Side-chain substitutions in a minibinder against a Bacteroidota transcription initiation protein

The target was a transcription initiation protein from Bacteroidota, or possibly one domain of it. Its site spanned a helical face, neighbouring strands and adjoining loops, with both hydrophobic and charged side chains.

Target sequence: MGQFLLNFHHFPLPKNVVPTEAEFEAINKQWQDYIGGIAGQGKFVGTQRLDQEGTIIGPDGKLSNAVTDGKGLVVGTLTIEADSLDEAVELSKGCPVLAMGGSVEVRPVLAFDV

Starting binder, 87 residues: SERRERFLRKVRRYIREVQAEFDAETDPEVRARSARALDYYRATVRKVEAATPEEFEREERHWQAMGLGNYVPSPDIAEAFNREARR

This is the structural model for those sequences.
Amino acid sequence: MGQFLLNFHHFPLPKNVVPTEAEFEAINKQWQDYIGGIAGQGKFVGTQRLDQEGTIIGPDGKLSNAVTDGKGLVVGTLTIEADSLDEAVELSKGCPVLAMGGSVEVRPVLAFDV
Amino acid sequence: SERRERFLRKVRRYIREVQAEFDAETDPEVRARSARALDYYRATVRKVEAATPEEFEREERHWQAMGLGNYVPSPDIAEAFNREARR
Repeated sequence: MGQFLLNFHHFPLPKNVVPTEAEFEAINKQWQDYIGGIAGQGKFVGTQRLDQEGTIIGPDGKLSNAVTDGKGLVVGTLTIEADSLDEAVELSKGCPVLAMGGSVEVRPVLAFDV
Repeated sequence: SERRERFLRKVRRYIREVQAEFDAETDPEVRARSARALDYYRATVRKVEAATPEEFEREERHWQAMGLGNYVPSPDIAEAFNREARR
């Protein structure tokens, strides 16, 4: 069994788009069910929420905003355990971000100092 | 507090930007969407200005969840599962 990092990619929501409370509750339930299903299989490792406001340091040391120029960004992560990349991909297909027009980048985590 | 002031500056910036978009927009559906967002952001400012520290923390977490939370687990969900996994 290895670890896999799922990077959630999405464009930030426009500032004039705010979900209703009912929409928000439905989205929360989808996340609870999805992560709960992975955790119920003993395959949940951790998750991170990322602020869309961030800084990029270029190779020349110059600073810029994370991504606000019409490119998407990594908005969050999930780390899971799976027996293969194929299984990790299958576990990722239920991720709520997909139904919302985002994408999931699935990356094997290499062991450090093996 | 500095954290509350920083949060209020961010939400007030959102209000200014969406108000400018609303003023320039002619599509009634888009204007209605912007008006709802403005109502939400202005209500957030009012609540936070009058909030106790505990109320501010709840409102900030709710605002964060409503923003990017649509595309990521909410803070409550993320914290609960992360805590359980570290056991």

All structures and changes in binding were computed from predicted interfaces, not measured. The binder's first two helices lay against the target loop around K15 and N16, while helix 3, the following loop and helix 4 ran past target F24, W31, R49 and F44. Each round altered the working design, the best so far, and substitutions were kept only if they improved on it.

Round 1 introduced Y71F in the binder loop, where tyrosine had rested against target H10, L13 and M100. Against the working design, Y71F likely tied on binding, and it was not kept. Phenylalanine preserved those contacts and reached target V97, suggesting that the hydroxyl was dispensable.

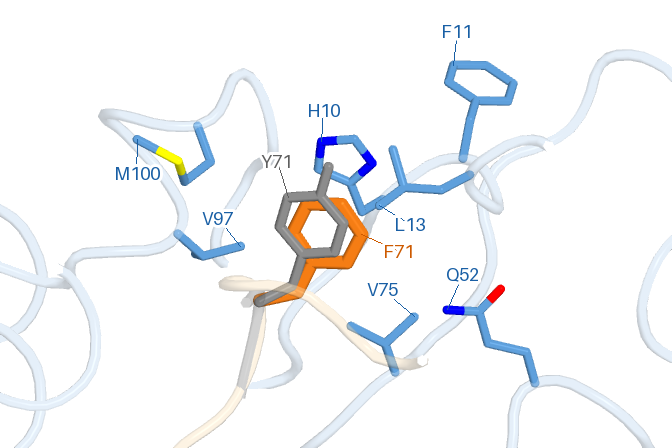
Y71F near target H10, L13, V97 and M100, with the old side chain gray, the new one orange and target residues blue. In every panel, a dashed line is a polar contact in that particular model; only those that persist from model to model count as bonds in the text.

Round 2 made A65G in helix 3, where alanine had packed against target F24. The change was predicted to help binding and entered the working design. Glycine only grazed target F24 and R49, and binder I77 lost contact with target Q32. The contacts did not explain the gain, although removing the methyl group may have let the backbone settle more comfortably.

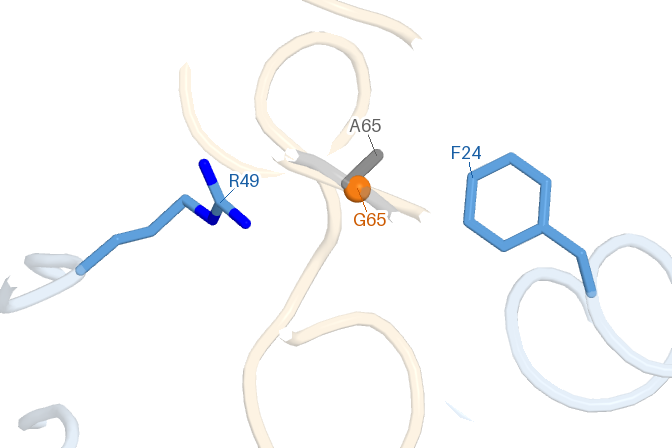
A65G beside target F24 and R49.

Round 3 combined V18H/A37S/H62Y. Binder V18 had touched target K15 and N16, A37 had touched N16, and H62 had met F24 while hydrogen bonding to target E21. With these substitutions, the modelled binder appeared to bind far less tightly. It could not be placed reliably on the target, so neither new contacts nor individual effects could be read.

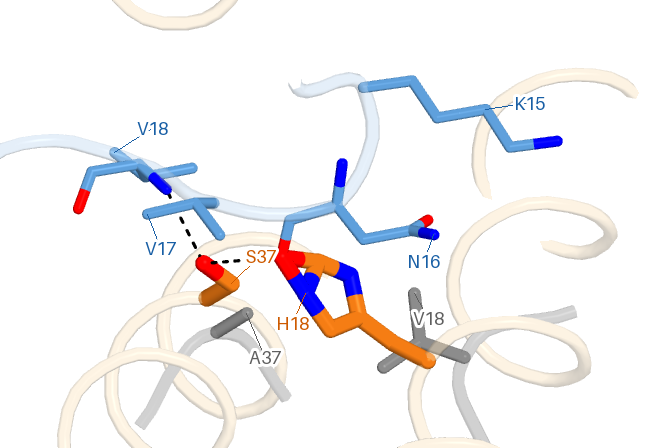
V18H and A37S by target K15, N16, V17 and V18.

Round 4 tested M66V/V72M/F81I. Binder M66 had lain against target P19 and F24. V72 had contacted target R49 and V75, its backbone hydrogen bonding to W31, and F81 had covered target Q32, I35, G36, A39 and F44. When introduced together, these substitutions impaired predicted binding. V66 kept both partners, M72 reached target F8 and G76 but lost the backbone bond, and I81 retained only I35 and F44. Either the lost bond or the reduced coverage could have contributed.

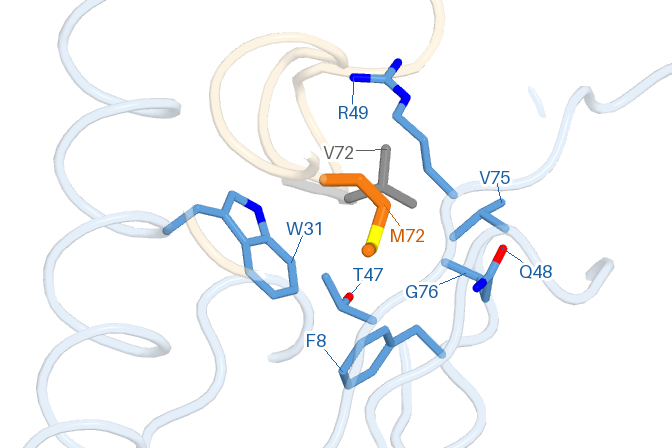
V72M among target F8, W31, R49, V75 and G76.

Round 5 brought in K10R/V30I/N70G. Binder K10, in helix 1, had formed a salt bridge with target D51; V30, in helix 2, had brushed N16; and loop residue N70 had touched M100. Once these were introduced, the predicted interaction strengthened, and all three were carried forward. R10 bridged both target D51 and E53, as its broad guanidinium group allows, and the G70 backbone hydrogen bonded to target W31, while I30 remained peripheral. Both new polar interactions were plausible contributors, but neither was tested alone.

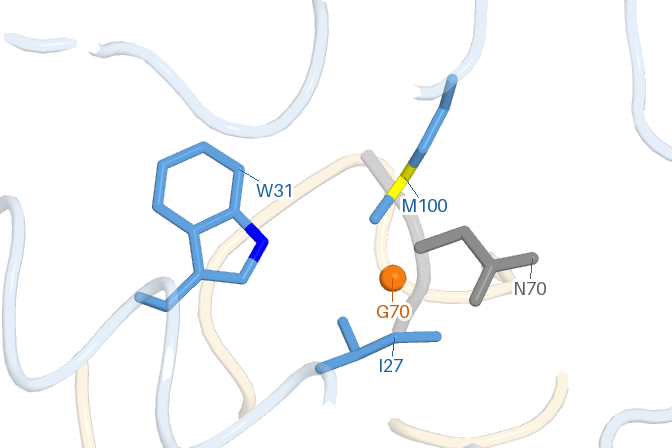
N70G near target I27, W31 and M100.

Round 6 paired R33S/V72W. Binder R33, in helix 2, had lain along target N16 and V17, and V72 had sat against R49 and V75 with its backbone bonded to W31. Against the working design, the pair likely lost on binding. S33 hydrogen bonded to the target N16 backbone. W72 reached target F8, Q48, G76 and T77 and bonded to the Q48 backbone, but gave up the W31 bond, and binder P73 left target I35. The indole may have displaced the loop, though R33S could also have been responsible.

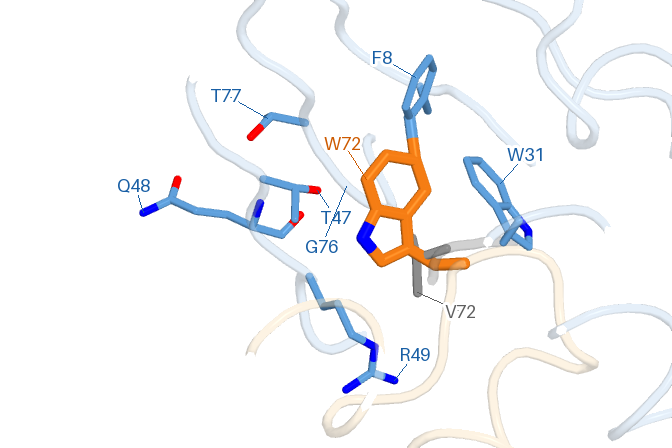
V72W among target F8, W31, Q48, R49, G76 and T77.

Round 7 placed M66P in helix 3, removing the methionine that lay on target P19 and F24. The change hurt computed binding. Proline touched target K15 instead, and the hydrogen bonds from binder H62 to target E21 and from the Q64 backbone to target R49 disappeared. Being rigid and lacking an amide hydrogen, proline probably distorted the helix and shifted its neighbours.

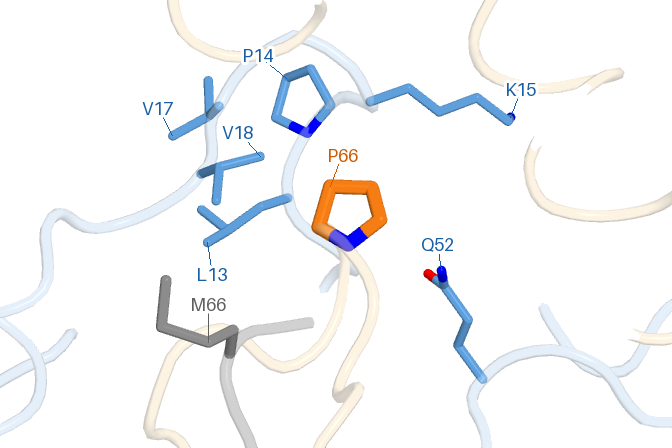
M66P near target L13, P14, K15 and V18, with the old binder laid onto the new pose.

Round 8 examined F81M in helix 4, where the ring had spanned target Q32, I35, G36, A39 and F44. With F81M, the binder appeared in the model to bind less tightly. Methionine reached only I35 and F44, as isoleucine had. This broad, shallow patch seemed to suit a flat aromatic ring better than an aliphatic chain.

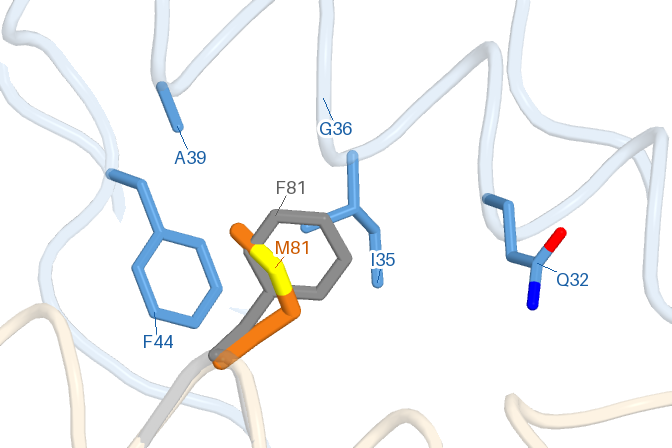
F81M against target Q32, I35, G36, A39 and F44.

Round 9 applied L68M/Y71L. Binder L68, in helix 3, had touched target Q52, while Y71 by then contacted H10, L13 and V75 and hydrogen bonded to H10. When introduced into this binder, the pair improved predicted binding, and both were retained. M68 added target V75, and L71 lost the hydrogen bond but kept its packing partners and added M100. Together with Y71F, this suggested that hydrophobic fit mattered more at position 71 than the hydroxyl, although the gain could not be assigned to either substitution.

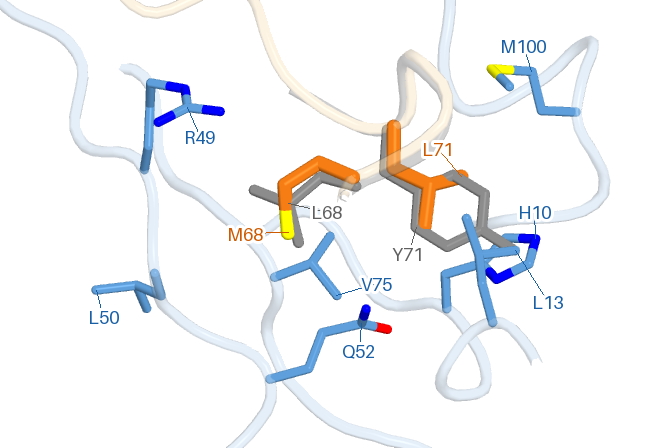
Y71L and L68M near target H10, L13, Q52, V75 and M100.

Round 10 made Y41H in helix 2, where tyrosine had hydrogen bonded to the target K15 backbone and leaned on target V18. Once Y41H was introduced, the predicted interaction persisted essentially unaltered, and tyrosine stayed. The shorter histidine scarcely reached either partner, so these contacts probably contributed little.

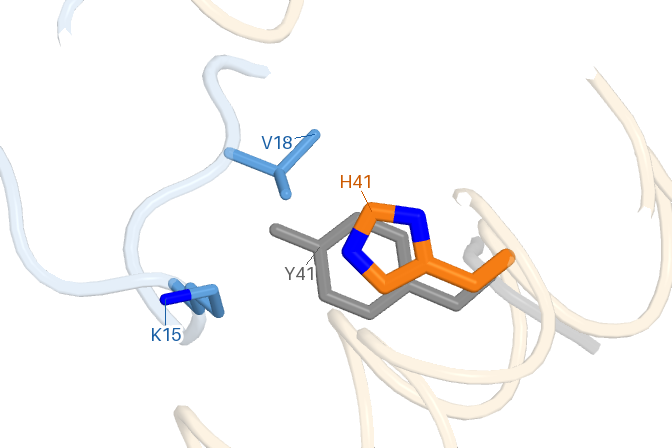
Y41H beside target K15 and V18.

Round 11 altered helix 1 with R13Q/E17Y/E21R. Binder R13 had formed a salt bridge with target E53 while lying near the like-charged K15, E17 had paired with K15, and binder E21 had skimmed target N16. Against the working design, this set likely lost on binding. Q13 and R21 found no stable partner, and Y17 touched K15 without offering a counter-charge. Loss of charge complementarity was a reasonable explanation.

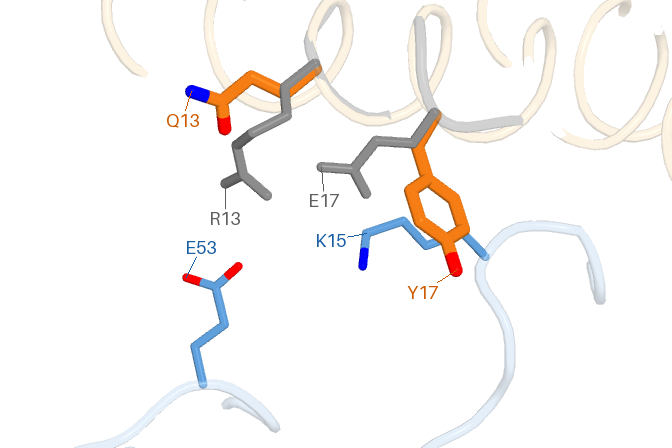
E17Y and R13Q near target K15 and E53.

Round 12 combined G65L/G69V/F81I. Binder G65 had been in slight contact with target F24 and R49, loop residue G69 had grazed L13, P19, I27 and M100, and F81 had covered the patch around I35. The change was predicted to hurt binding severely. L65 packed against target F24 and R49 and V69 against P19 and I27, but I81 kept only I35, and the backbone bonds from binder V72 to target W31 and P73 to R49 broke. Filling the glycine positions may have pushed the loop away, compounding the loss of the ring.

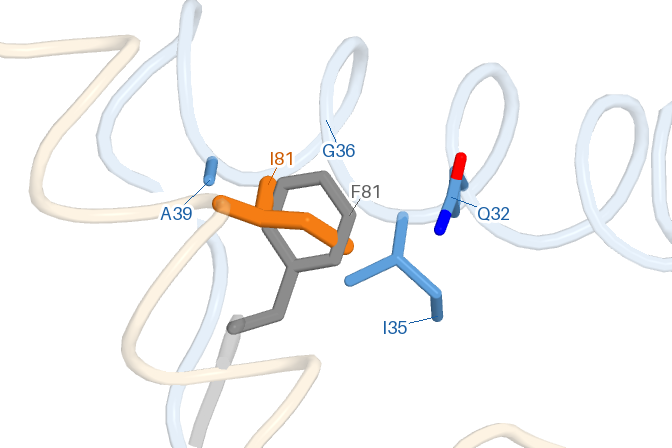
F81I near target Q32, I35, G36 and A39, with the old binder laid onto the new pose.

Round 13 tested V72L/P75Q. Binder V72 had contacted target R49 and V75 and bonded to W31, and P75, in helix 4, had rested on R49. With this pair, the binder was expected to bind less tightly. L72 preserved the valine's interactions, but Q75 hardly met R49, and the binder Q64 backbone lost its bond to that arginine. Weaker packing around R49 may have been the cause, though neither substitution was isolated.

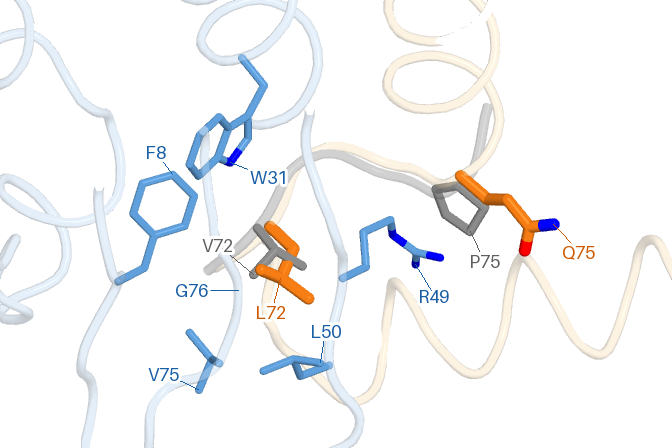
V72L and P75Q around target W31, R49 and V75.

Round 14 introduced H62L/V72Y/N82Y. Binder H62 had engaged target E21 and F24, V72 had engaged W31, R49 and V75, and N82, in helix 4, had hydrogen bonded to the T47 backbone. Together, the substitutions greatly impaired predicted binding. L62 lost the E21 bond, whereas Y82 kept the T47 bond and added packing. Y72 bonded to target T47 and the T77 backbone, but positions 70 and 72 both lost their backbone bonds to W31, and L71 formed one instead. The loop had apparently shifted, and the new contacts did not compensate.

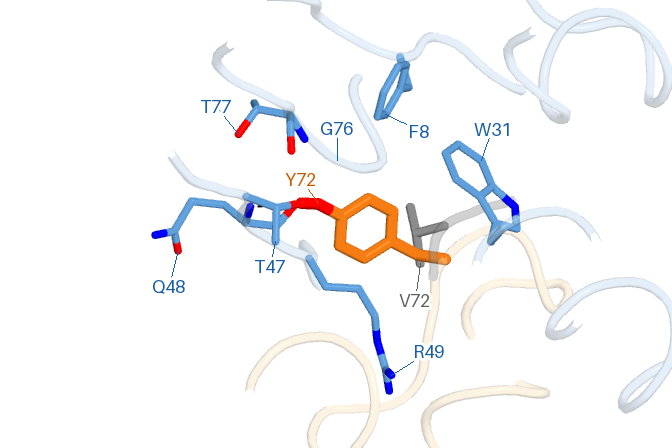
V72Y among target F8, W31, T47, R49 and T77.

Round 15 paired R13K/S74E. Binder R13 had bridged to target E53, and loop residue S74 had lightly touched F24, N28 and R49. Once these were introduced, the computed interaction weakened. K13 held no lasting contact despite its positive charge, while E74 lay against target F24 and N28 without a salt bridge. Arginine's reach may have been needed, or the carboxylate may have been poorly accommodated beside an aromatic ring.

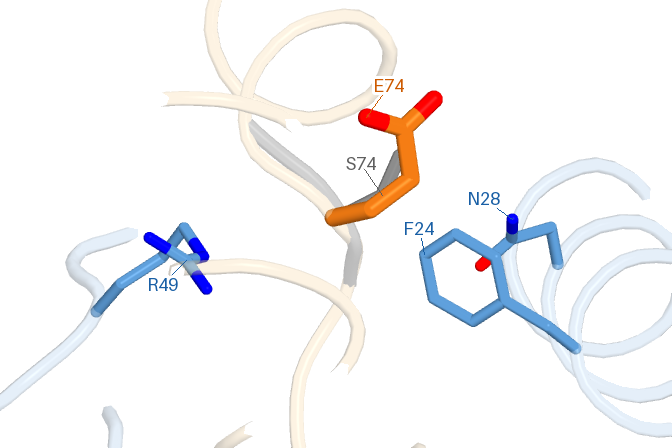
S74E near target F24, N28 and R49.

Round 16 made R33F, replacing the arginine that lay against target N16. Against the working design, R33F likely lost on binding by a wide margin. No dependable pose emerged. A rigid hydrophobic ring may have suited this polar edge poorly, but the modest original contact did not explain so large an effect.

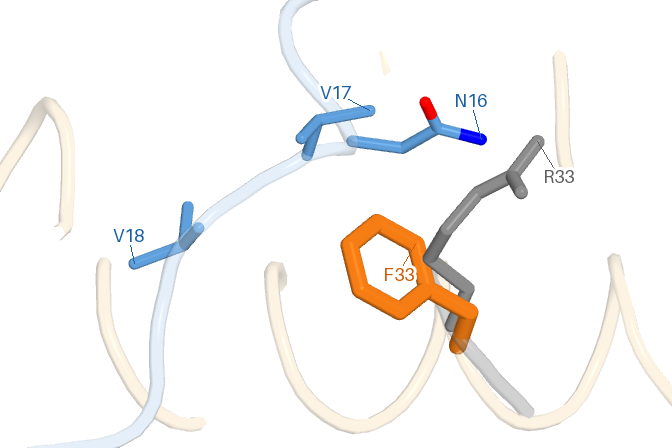
R33F near target N16, V17 and V18, with the variant laid onto the earlier design's pose.

Round 17 applied E17I/Y41R/G65Y. Binder E17 had formed a salt bridge with target K15, Y41 had met the K15 backbone and target V18, and G65 had lain close to F24 and R49. The change hurt predicted binding. I17 lost the salt bridge, and R41 kept the backbone bond but left V18. Y65 packed against target F24 and hydrogen bonded to N28, while binder M66 left target P19. Crowding at position 65 would fit the earlier results, but the lost charge pair was also a candidate.

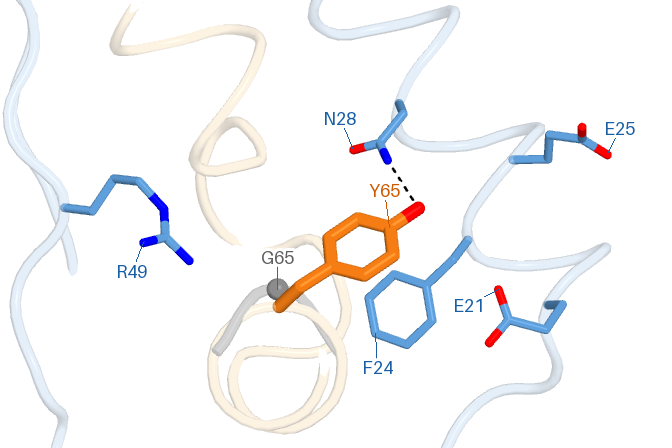
G65Y near target E21, F24, N28 and R49.

Round 18 placed I77W in helix 4, where isoleucine had touched target N28. With I77W, the modelled binder appeared to bind less tightly. Tryptophan reached target W31, Q32 and I35, but the backbone bonds from binder V72 to W31 and Q64 to R49 were lost, although Q64 made a different bond to R49. The bulky ring probably gained its contacts by disturbing the neighbouring loop.

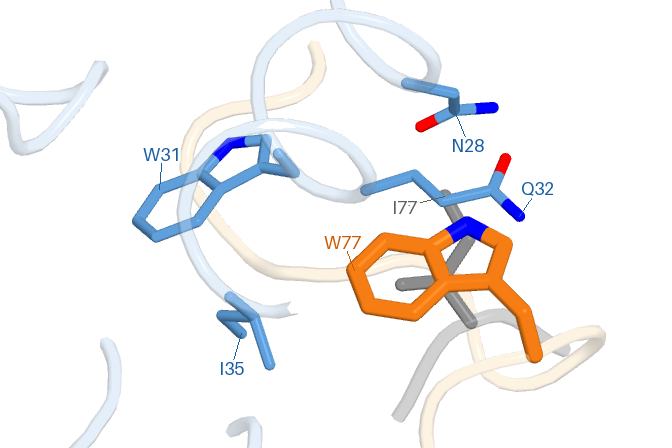
I77W against target N28, W31, Q32 and I35.

The best design overall was that of round 9, carrying K10R/V30I/A65G/L68M/N70G/Y71L. Its interface was modelled with confidence, and its predicted binding was far better than that of the starting binder.

Final sequence: SERRERFLRRVRRYIREVQAEFDAETDPEIRARSARALDYYRATVRKVEAATPEEFEREERHWQGMGMGGLVPSPDIAEAFNREARR

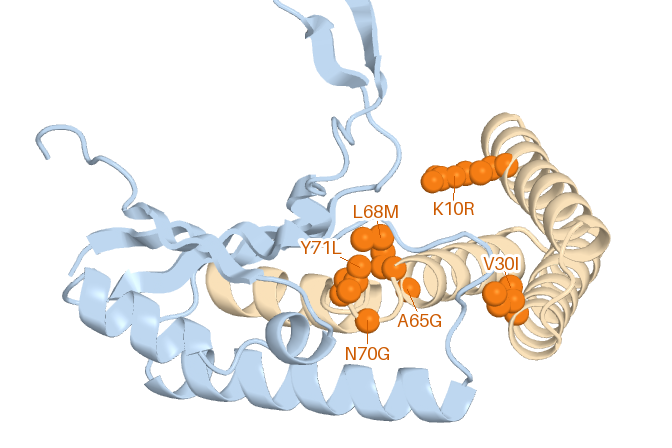
The whole final complex, with the target pale blue, the binder pale orange and side chains that differ from the start as orange spheres.

The predictions favored a binder whose loop lay close enough for the backbone of G70 and V72 to hydrogen bond to target W31, and that of P73 and nearby Q64 to R49. Small residues suited this region: glycine at binder positions 65, 69 and 70, valine at 72 and proline at 75. Around it, they favored methionine at 66 against target P19 and F24, methionine at 68 with leucine at 71 around target V75, and phenylalanine at 81 over the I35 and F44 patch. At the polar edges, the preferred design placed arginines at 10 and 13 toward target D51 and E53, glutamate at 17 toward K15, and histidine at 62 toward target E21, although these preferences rested on combined substitutions. Position 41 tolerated histidine, and 71 phenylalanine.

The predictions disfavored proline at binder position 66, phenylalanine at 33, tryptophan at 77 and loss of the ring at 81, each shown by a single substitution. Larger residues at 65, 69 and 72 appeared only in combinations that scored worse. Added bulk often made new contacts, but these generally came with losses elsewhere, particularly among the backbone hydrogen bonds to target W31 and R49.